Client: The target is UPF0235 protein IP84_15770, from Bacteria.

Target sequence: MQTLRLKVKPQARESRLEQLADGTWLAQVKAPPVDGKANQEVIALVAAHFGVRAAQVTIKSGASGRMKRVTVDD

Starting minibinder: MSEYEDYEMIKERAALHLETLLKEGNNGKPLTVAEFKALSDEEQNEIVDRMVDVFTGGKVISPEMRKLINYGIFEVVDNMYDEIKAAEAAQ

In silico complex, binder last:
């Protein structure tokens, strides 16, 4: 199990996941930041990156805002 | 108006008033973008929650609108910080 510190940037031109120099993950998602749509896209990006199923990826409830804690049960 | 149009308008307004929002979110004490970015995630979230209240003038708004404003403020701050860092690197 891995735990990621992940920053979400909604309404991006492309859907992309990358790790920044400080170890934080940046998830650029096309979805708006409402109704869980951005979270669904984040789960898909993380699952694809780590080669796991979406069910193995969990966004832990964090504080409001763009910083998420994401677990990958690999 | 679509949530995309609202988001761009939110970002434009937040950018225009960023100095005031940071100050009021910091309980009336001036706060630079660089100082804000040095704070913990928890402290940043607390300040931005107050900035959302300032942004809305204390009006009751939907949870969805609060989230939209929160994301917009963070993006504006992040963009300003990136501009500062880019300017420093170009020297």
């Amino acid at each position: 199990m891995q735990t990621l510190r992940l920053k979400v940037k909604p309404q991006a031109r492309e859907s992309r996941l990358e790790q920044l120099a400080d170890g934080t993950w940046l998830a650029q998602v096309k979805a708006p930041p409402v109704d869980g749509k951005a979270n669904q896209e984040v789960i898909a990006l993380v699952a694809a990156h780590f080669g796991v199923r979406a069910a193995q990826v969990t966004i832990k409830s964090g504080a409001s805002g763009r910083m998420k804690r994401v677990t990958v049960d690999d | 108006m679509s949530e995309y149009e609202d988001y761009e308008m939110i970002k434009e307004r937040a950018a225009l008033h960023l100095e005031t929002l940071l100050k009021e979110g910091n309980n009336g004490k001036p706060l630079t973008v660089a100082e804000f970015k040095a704070l913990s995630d928890e402290e940043q979230n607390e300040i931005v929650d107050r900035m959302v209240d300032v942004f809305t003038g204390g009006k009751v708004i939907s949870p969805e609108m609060r989230k939209l404003i929160n994301y917009g403020i963070f993006e504006v701050v992040d963009n300003m910080y990136d501009e500062i860092k880019a300017a420093e690197a170009a020297q």

Consultant: All the structures and binding effects discussed here are computed predictions rather than measurements.

Client: The first design combines Y4Q and K67I. Binder Y4 rests against target Q11 and P32, while binder K67 grazes target P33. What does the pair do to affinity?

Consultant: Nothing meaningful; predicted affinity holds steady. Q4 keeps target Q11 but loses P32, and I67 meets target S64. Losses and gains may cancel. The starting design remains the reference, meaning the best so far, on which each new design is built.

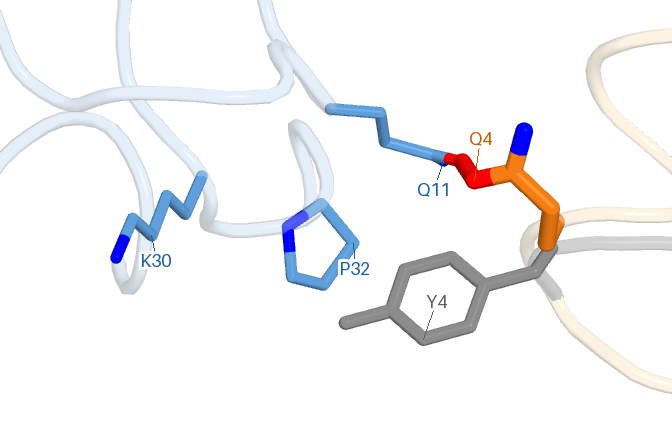
Y4Q near target Q11, K30 and P32, with the old side chain gray, the new one orange and target residues blue. Dashes in these pictures mark polar contacts in a single prediction; the text counts only contacts that most of the models share.

Client: Binder E75 only brushes target K9 and P10. Is E75Y an upgrade?

Consultant: Yes, a predicted upgrade. Y75 lies against target Q11, and the binder shifts so that its K11 hydrogen-bonds to that glutamine and its Y7 reaches target P33. The broad ring probably offers a packing surface that glutamate lacks. E75Y enters the reference.

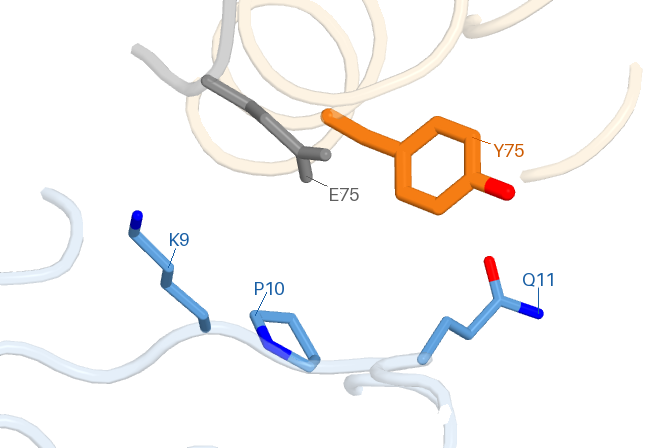
E75Y with target K9, P10 and Q11.

Client: Binder Y7 sits against target Q11 and P33. Judge the Y7F design: does binding drop?

Consultant: No, it is expected to hold steady. Phenylalanine keeps the same partners, suggesting that the hydroxyl adds little to what the ring provides. The reference retains Y7.

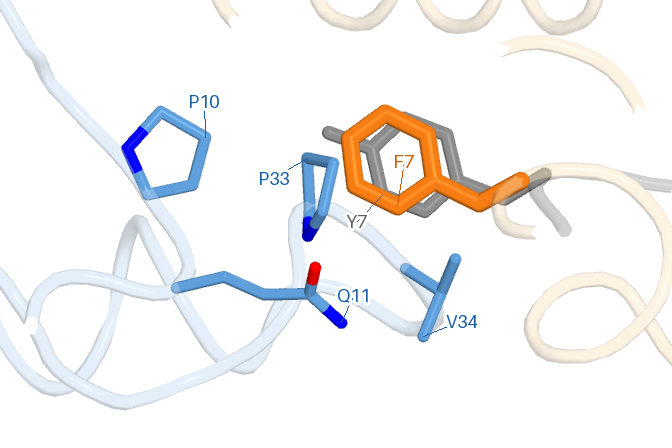
Y7F with target P10, Q11, P33 and V34.

Client: Y75I replaces the binder ring lying on target Q11. True or false: it makes a weaker binder.

Consultant: True, it is predicted to be weaker. No reliable bound arrangement emerges, so the new contacts are unknown. A short, branched side chain may not cover target Q11 as a flat ring does. Y75 stays.

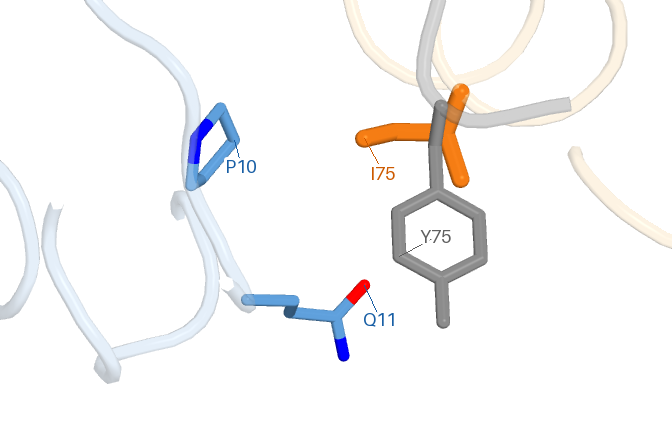
Y75I with target P10 and Q11.

Client: Binder F74 leans on target R66. Does F74Y weaken the interaction?

Consultant: No, the modelled interaction is essentially unaffected. Y74 leans on the same arginine, so either ring seems to suit it, with no evident benefit from the hydroxyl. The reference keeps F74.

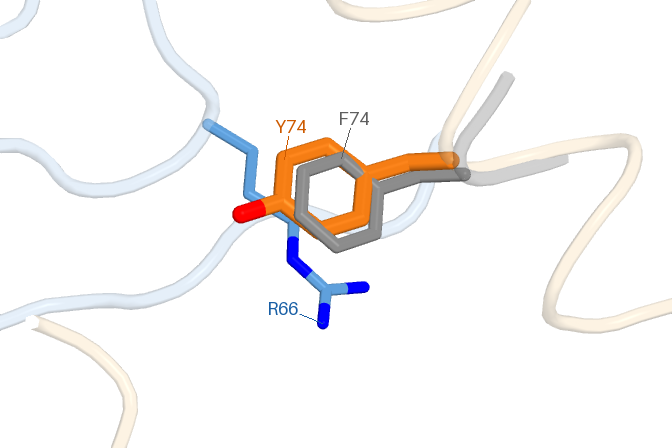
F74Y beside target R66.

Client: Next come L68I and D78L together. Binder L68 skims target P33 and V34, and binder D78 forms a salt bridge with target R66. True or false: this design would outperform the reference.

Consultant: False, it is predicted to underperform badly, and its placement on the target is uncertain. Leucine cannot form the salt bridge, and isoleucine, which branches next to the backbone, may fit the helix less well. Either could be responsible, and neither is kept.

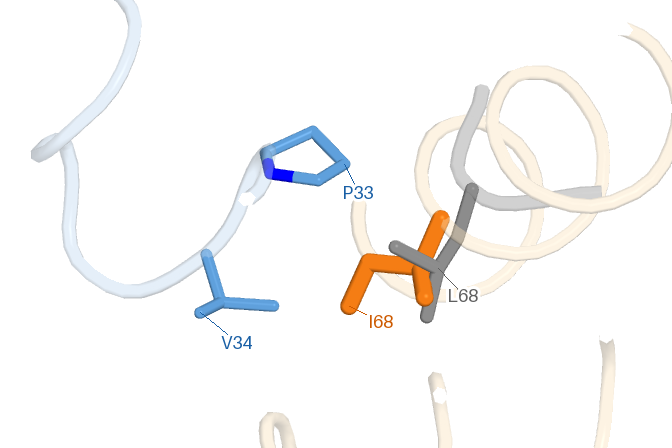
L68I with target P33 and V34.

Client: Binder N70 lies against target G65. What does N70G do to affinity?

Consultant: Computed affinity hardly moves. G70 has no lasting target contact, and binder Y7 slips off target Q11. That packing appears dispensable in this design, but with nothing gained, the reference keeps N70.

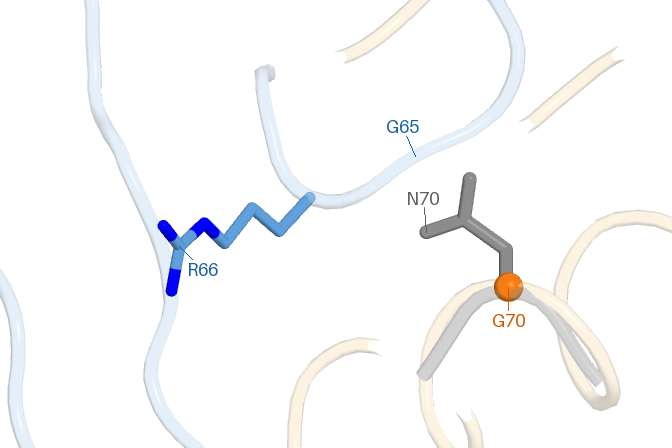
N70G with target G65 and R66.

Client: Binder D41, in the third helix, forms salt bridges with target R5 and K7, touches M67 and sits near the target's acidic D22. Is D41T an upgrade?

Consultant: No, a large predicted downgrade, with no dependable binding geometry. Neutral threonine cannot match the positive charges on the target's strand, which probably costs more than any relief from repulsion by target D22. D41 stays.

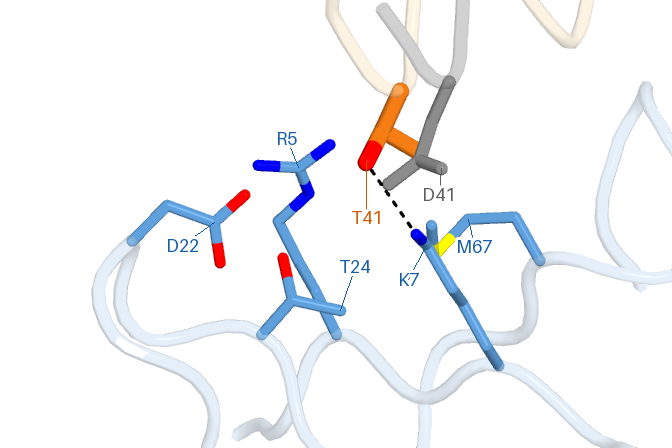
D41T among target R5, K7, D22, T24 and M67.

Client: Back to binder L68, at the edge of target P33 and V34. Judge L68V alone: does binding drop?

Consultant: Yes, predicted binding drops. V68 still skims the same residues, while binder E8 gains a hydrogen bond to target Q11 and binder E3 loses its bond to the target D35 backbone. These contacts do not clearly explain the decline, though valine's lower preference for helices could contribute. L68 is retained.

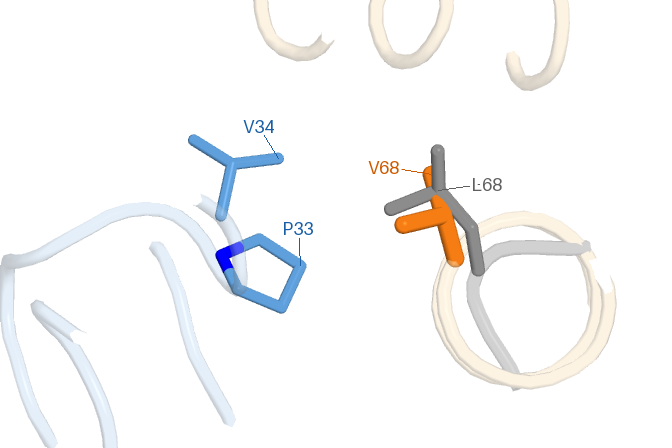
L68V with target P33 and V34.

Client: F74D and D78Q replace the binder's ring against target R66 and the acid paired with that arginine. True or false: they make a weaker binder.

Consultant: True, far weaker by prediction, and the complex has no well-defined arrangement. An acid at binder position 74 apparently cannot make up for removing both the ring and the original charge, although their separate effects are unknown. The reference is unchanged.

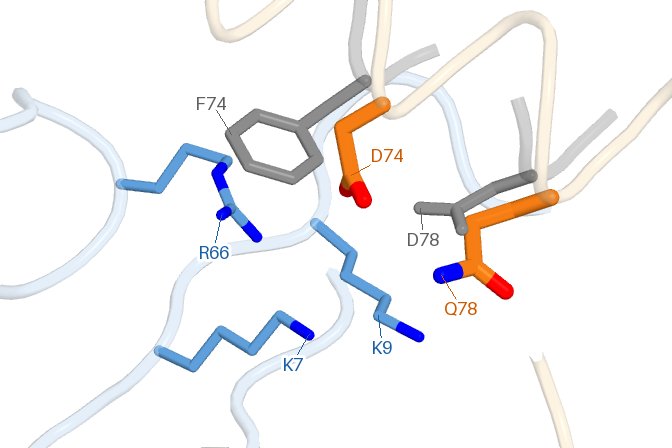
F74D and D78Q with target K7, K9 and R66.

Client: Binder K11 hydrogen-bonds to target Q11. Does K11N weaken the interaction?

Consultant: Yes, it greatly weakens the predicted interaction and leaves the binder's position unresolved. Asparagine can form hydrogen bonds, but may be too short to span the gap that lysine crosses. K11 stays.

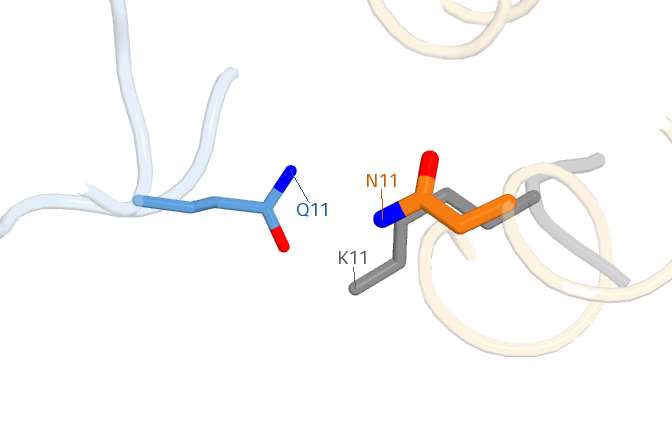
K11N beside target Q11.

Client: Binder K67 has no persistent target contact in the reference. True or false: the K67E design would outperform it.

Consultant: True, it is expected to bind better. E67 forms a salt bridge with target K68, and binder N70 gains a hydrogen bond to the target R66 backbone. Binder Y7 also trades target Q11 for V34. The likely benefit is that an acid complements this basic part of the target where a lysine does not. K67E is carried forward.

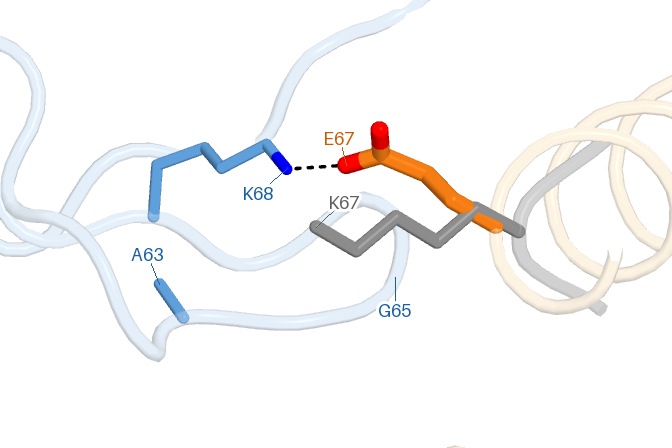
K67E with target A63, G65 and K68.

Client: Binder Y71 nestles among target V8, P10, P33 and R66. What does Y71D do to affinity?

Consultant: It lowers predicted affinity sharply, and no trustworthy bound structure results. The ring probably fills a largely nonpolar hollow, where a small aspartate would leave a gap and bury a charge. The reference keeps Y71.

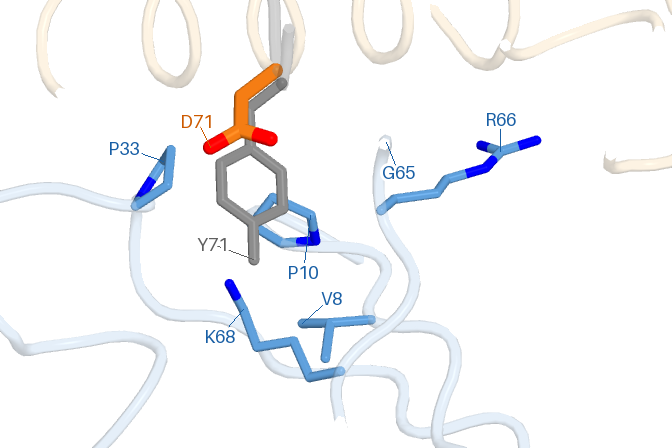
Y71D among target V8, P10, P33 and R66.

Client: Now K11T with N45F. Binder K11 has its hydrogen bond to target Q11, and binder N45 lightly meets target S64 and M67. Is the pair an upgrade?

Consultant: No, a predicted downgrade. F45 settles against target S64, and binder Y7 now bonds to target Q11, but T11 loses steady contact and binder Q44 loses its hydrogen bond to target R66. The losses may outweigh the gains, though neither substitution can be singled out. Both are left behind.

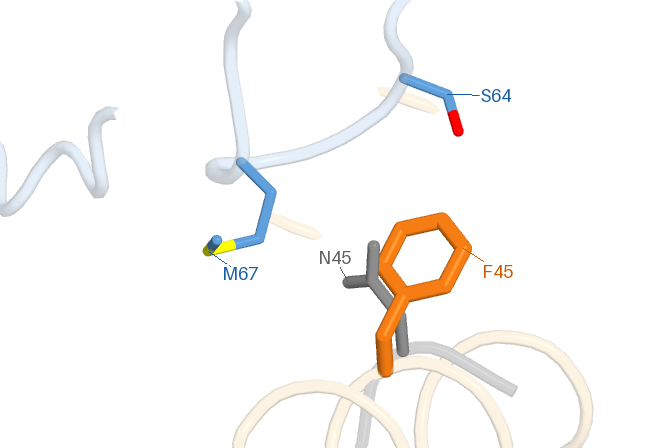
N45F with target S64 and M67.

Client: Another design pairs E3M with N45D. Binder E3 touches target V34 and hydrogen-bonds to the D35 backbone, close to that target residue's negative charge. Binder N45 just reaches target S64 and M67. Judge this design: does binding drop?

Consultant: No, predicted binding climbs a long way. M3 keeps target V34, giving up the hydrogen bond but also the neighboring like charges. D45 forms a salt bridge with target R66, as does binder D41, while binder D78 lets go of that arginine. Less repulsion at one site and better charge pairing at the other could both help, and their shares cannot be separated. Both substitutions join the reference.

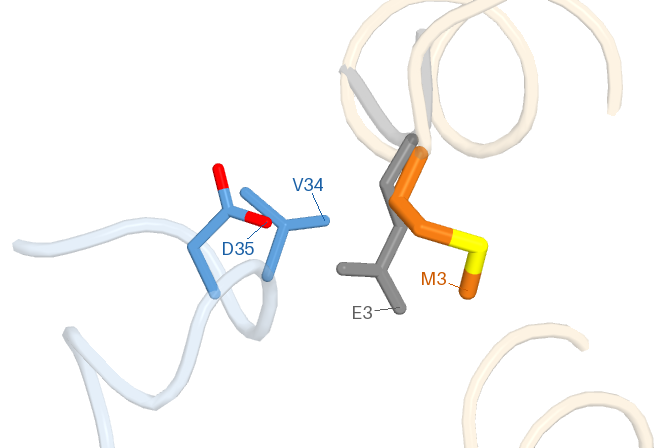
E3M with target V34 and D35.

Client: Binder E64 makes no sustained contact with the target in this reference. True or false: E64K makes a weaker binder.

Consultant: False, it is predicted to be stronger. K64 only grazes target P33, and binder K37 ends up near the similarly charged target K9, so direct contacts explain little. Binder E64 lies near target D35 in the starting design, which suggests that reversing the charge may help at longer range. E64K is kept.

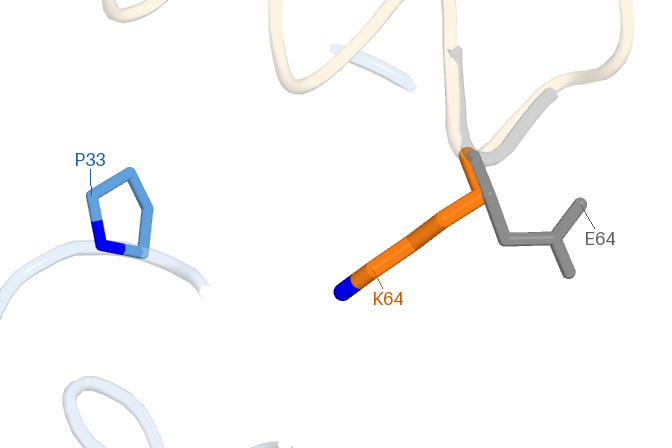
E64K beside target P33.

Client: Y71D comes up again on this newer reference, where binder Y71 still sits among target V8, P10, P33 and R66. Does it weaken the interaction?

Consultant: Yes, the computed interaction weakens severely, again without a reliable placement. The improvements elsewhere apparently cannot replace the ring's packing. Y71 remains.

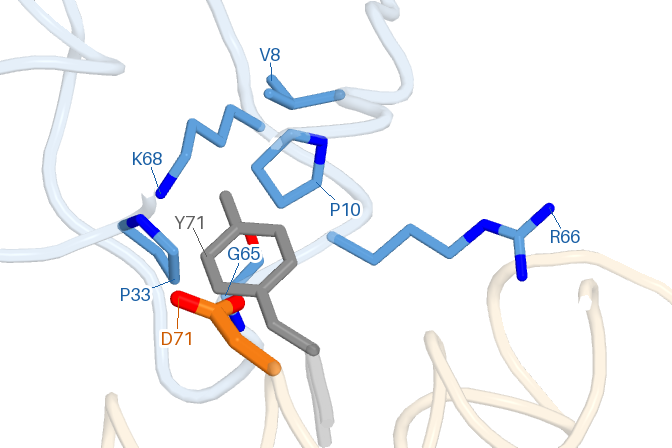
Y71D with target V8, P10, P33, G65, R66 and K68.

Client: Binder Q44 hydrogen-bonds to target R66. True or false: the Q44I design would outperform the reference.

Consultant: False, it is expected to fall far short, and how it would sit on the target is unclear. Isoleucine's side chain cannot accept a hydrogen bond, so it probably deprives the arginine of a polar partner. Q44 stays.

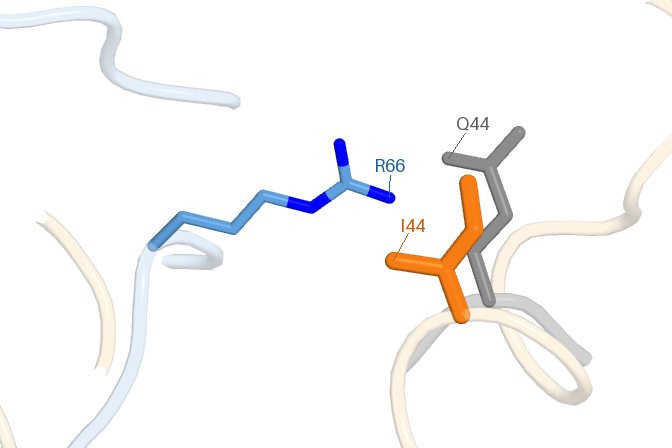
Q44I beside target R66, with the variant laid onto the earlier design's pose.

Client: Consider M3I with K64L. Binder M3 rests on target V34, and binder K64 brushes target P33. What does the pair do to affinity?

Consultant: It lowers predicted affinity. I3 still meets target V34, while L64 has no stable target contact. Losing the positive charge or exchanging flexible methionine for a branched side chain could each contribute. Neither substitution is adopted.

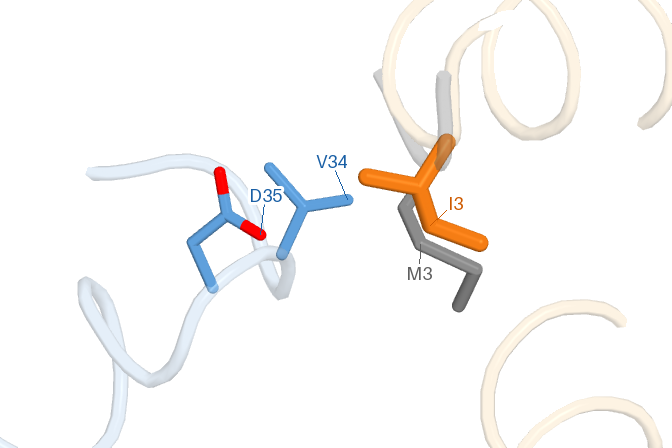
M3I with target V34 and D35.

Client: Which design is best overall?

Consultant: The one carrying E3M, N45D, E64K, K67E and E75Y. It is predicted to bind far better than the start, and its interface is modelled with confidence.

Its sequence: MSMYEDYEMIKERAALHLETLLKEGNNGKPLTVAEFKALSDEEQDEIVDRMVDVFTGGKVISPKMRELINYGIFYVVDNMYDEIKAAEAAQ

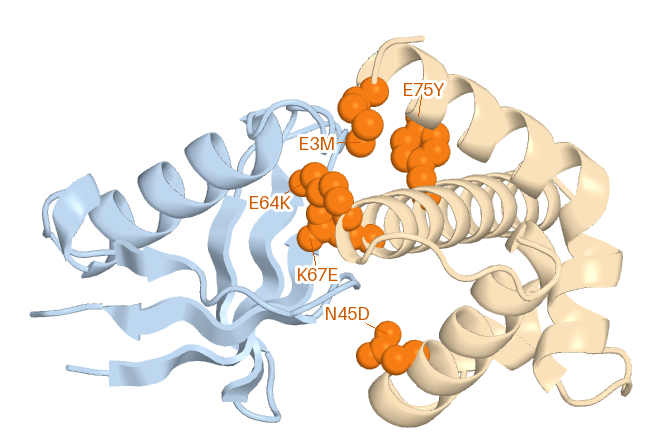
The whole final complex, with the target pale blue, the binder pale orange and side chains that differ from the start as orange spheres.

Client: What does this target want from a binder?

Consultant: The predictions favor aromatic packing flanked by matching charges. On the binder's fourth helix, Y71 lies among target V8, P10, P33 and R66, and Y75 covers target Q11. Phenylalanine and tyrosine serve about equally at binder position 74, against target R66, and at position 7, against target P33. Leucine is preferred to valine at binder position 68.

The target's basic residues favor acidic partners. In the final model, binder D41 pairs with target K7 and R66, binder D45 with target R66, binder E67 with target K68, and binder D78 with target K9. Long polar side chains are favored at binder K11 and Q44, which hydrogen-bond to target Q11 and R66 respectively. Near the target loop from P32 to D35, the favored binder has M3 and K64 in place of acids, although the support for M3 and D45 comes only as a pair.

The predictions argue against putting an acid in place of binder Y71, removing the ring at 75, neutralizing D41, shortening K11 or making Q44 nonpolar. Removing the binder's D78 charge also looks risky, though that evidence comes only from combined substitutions.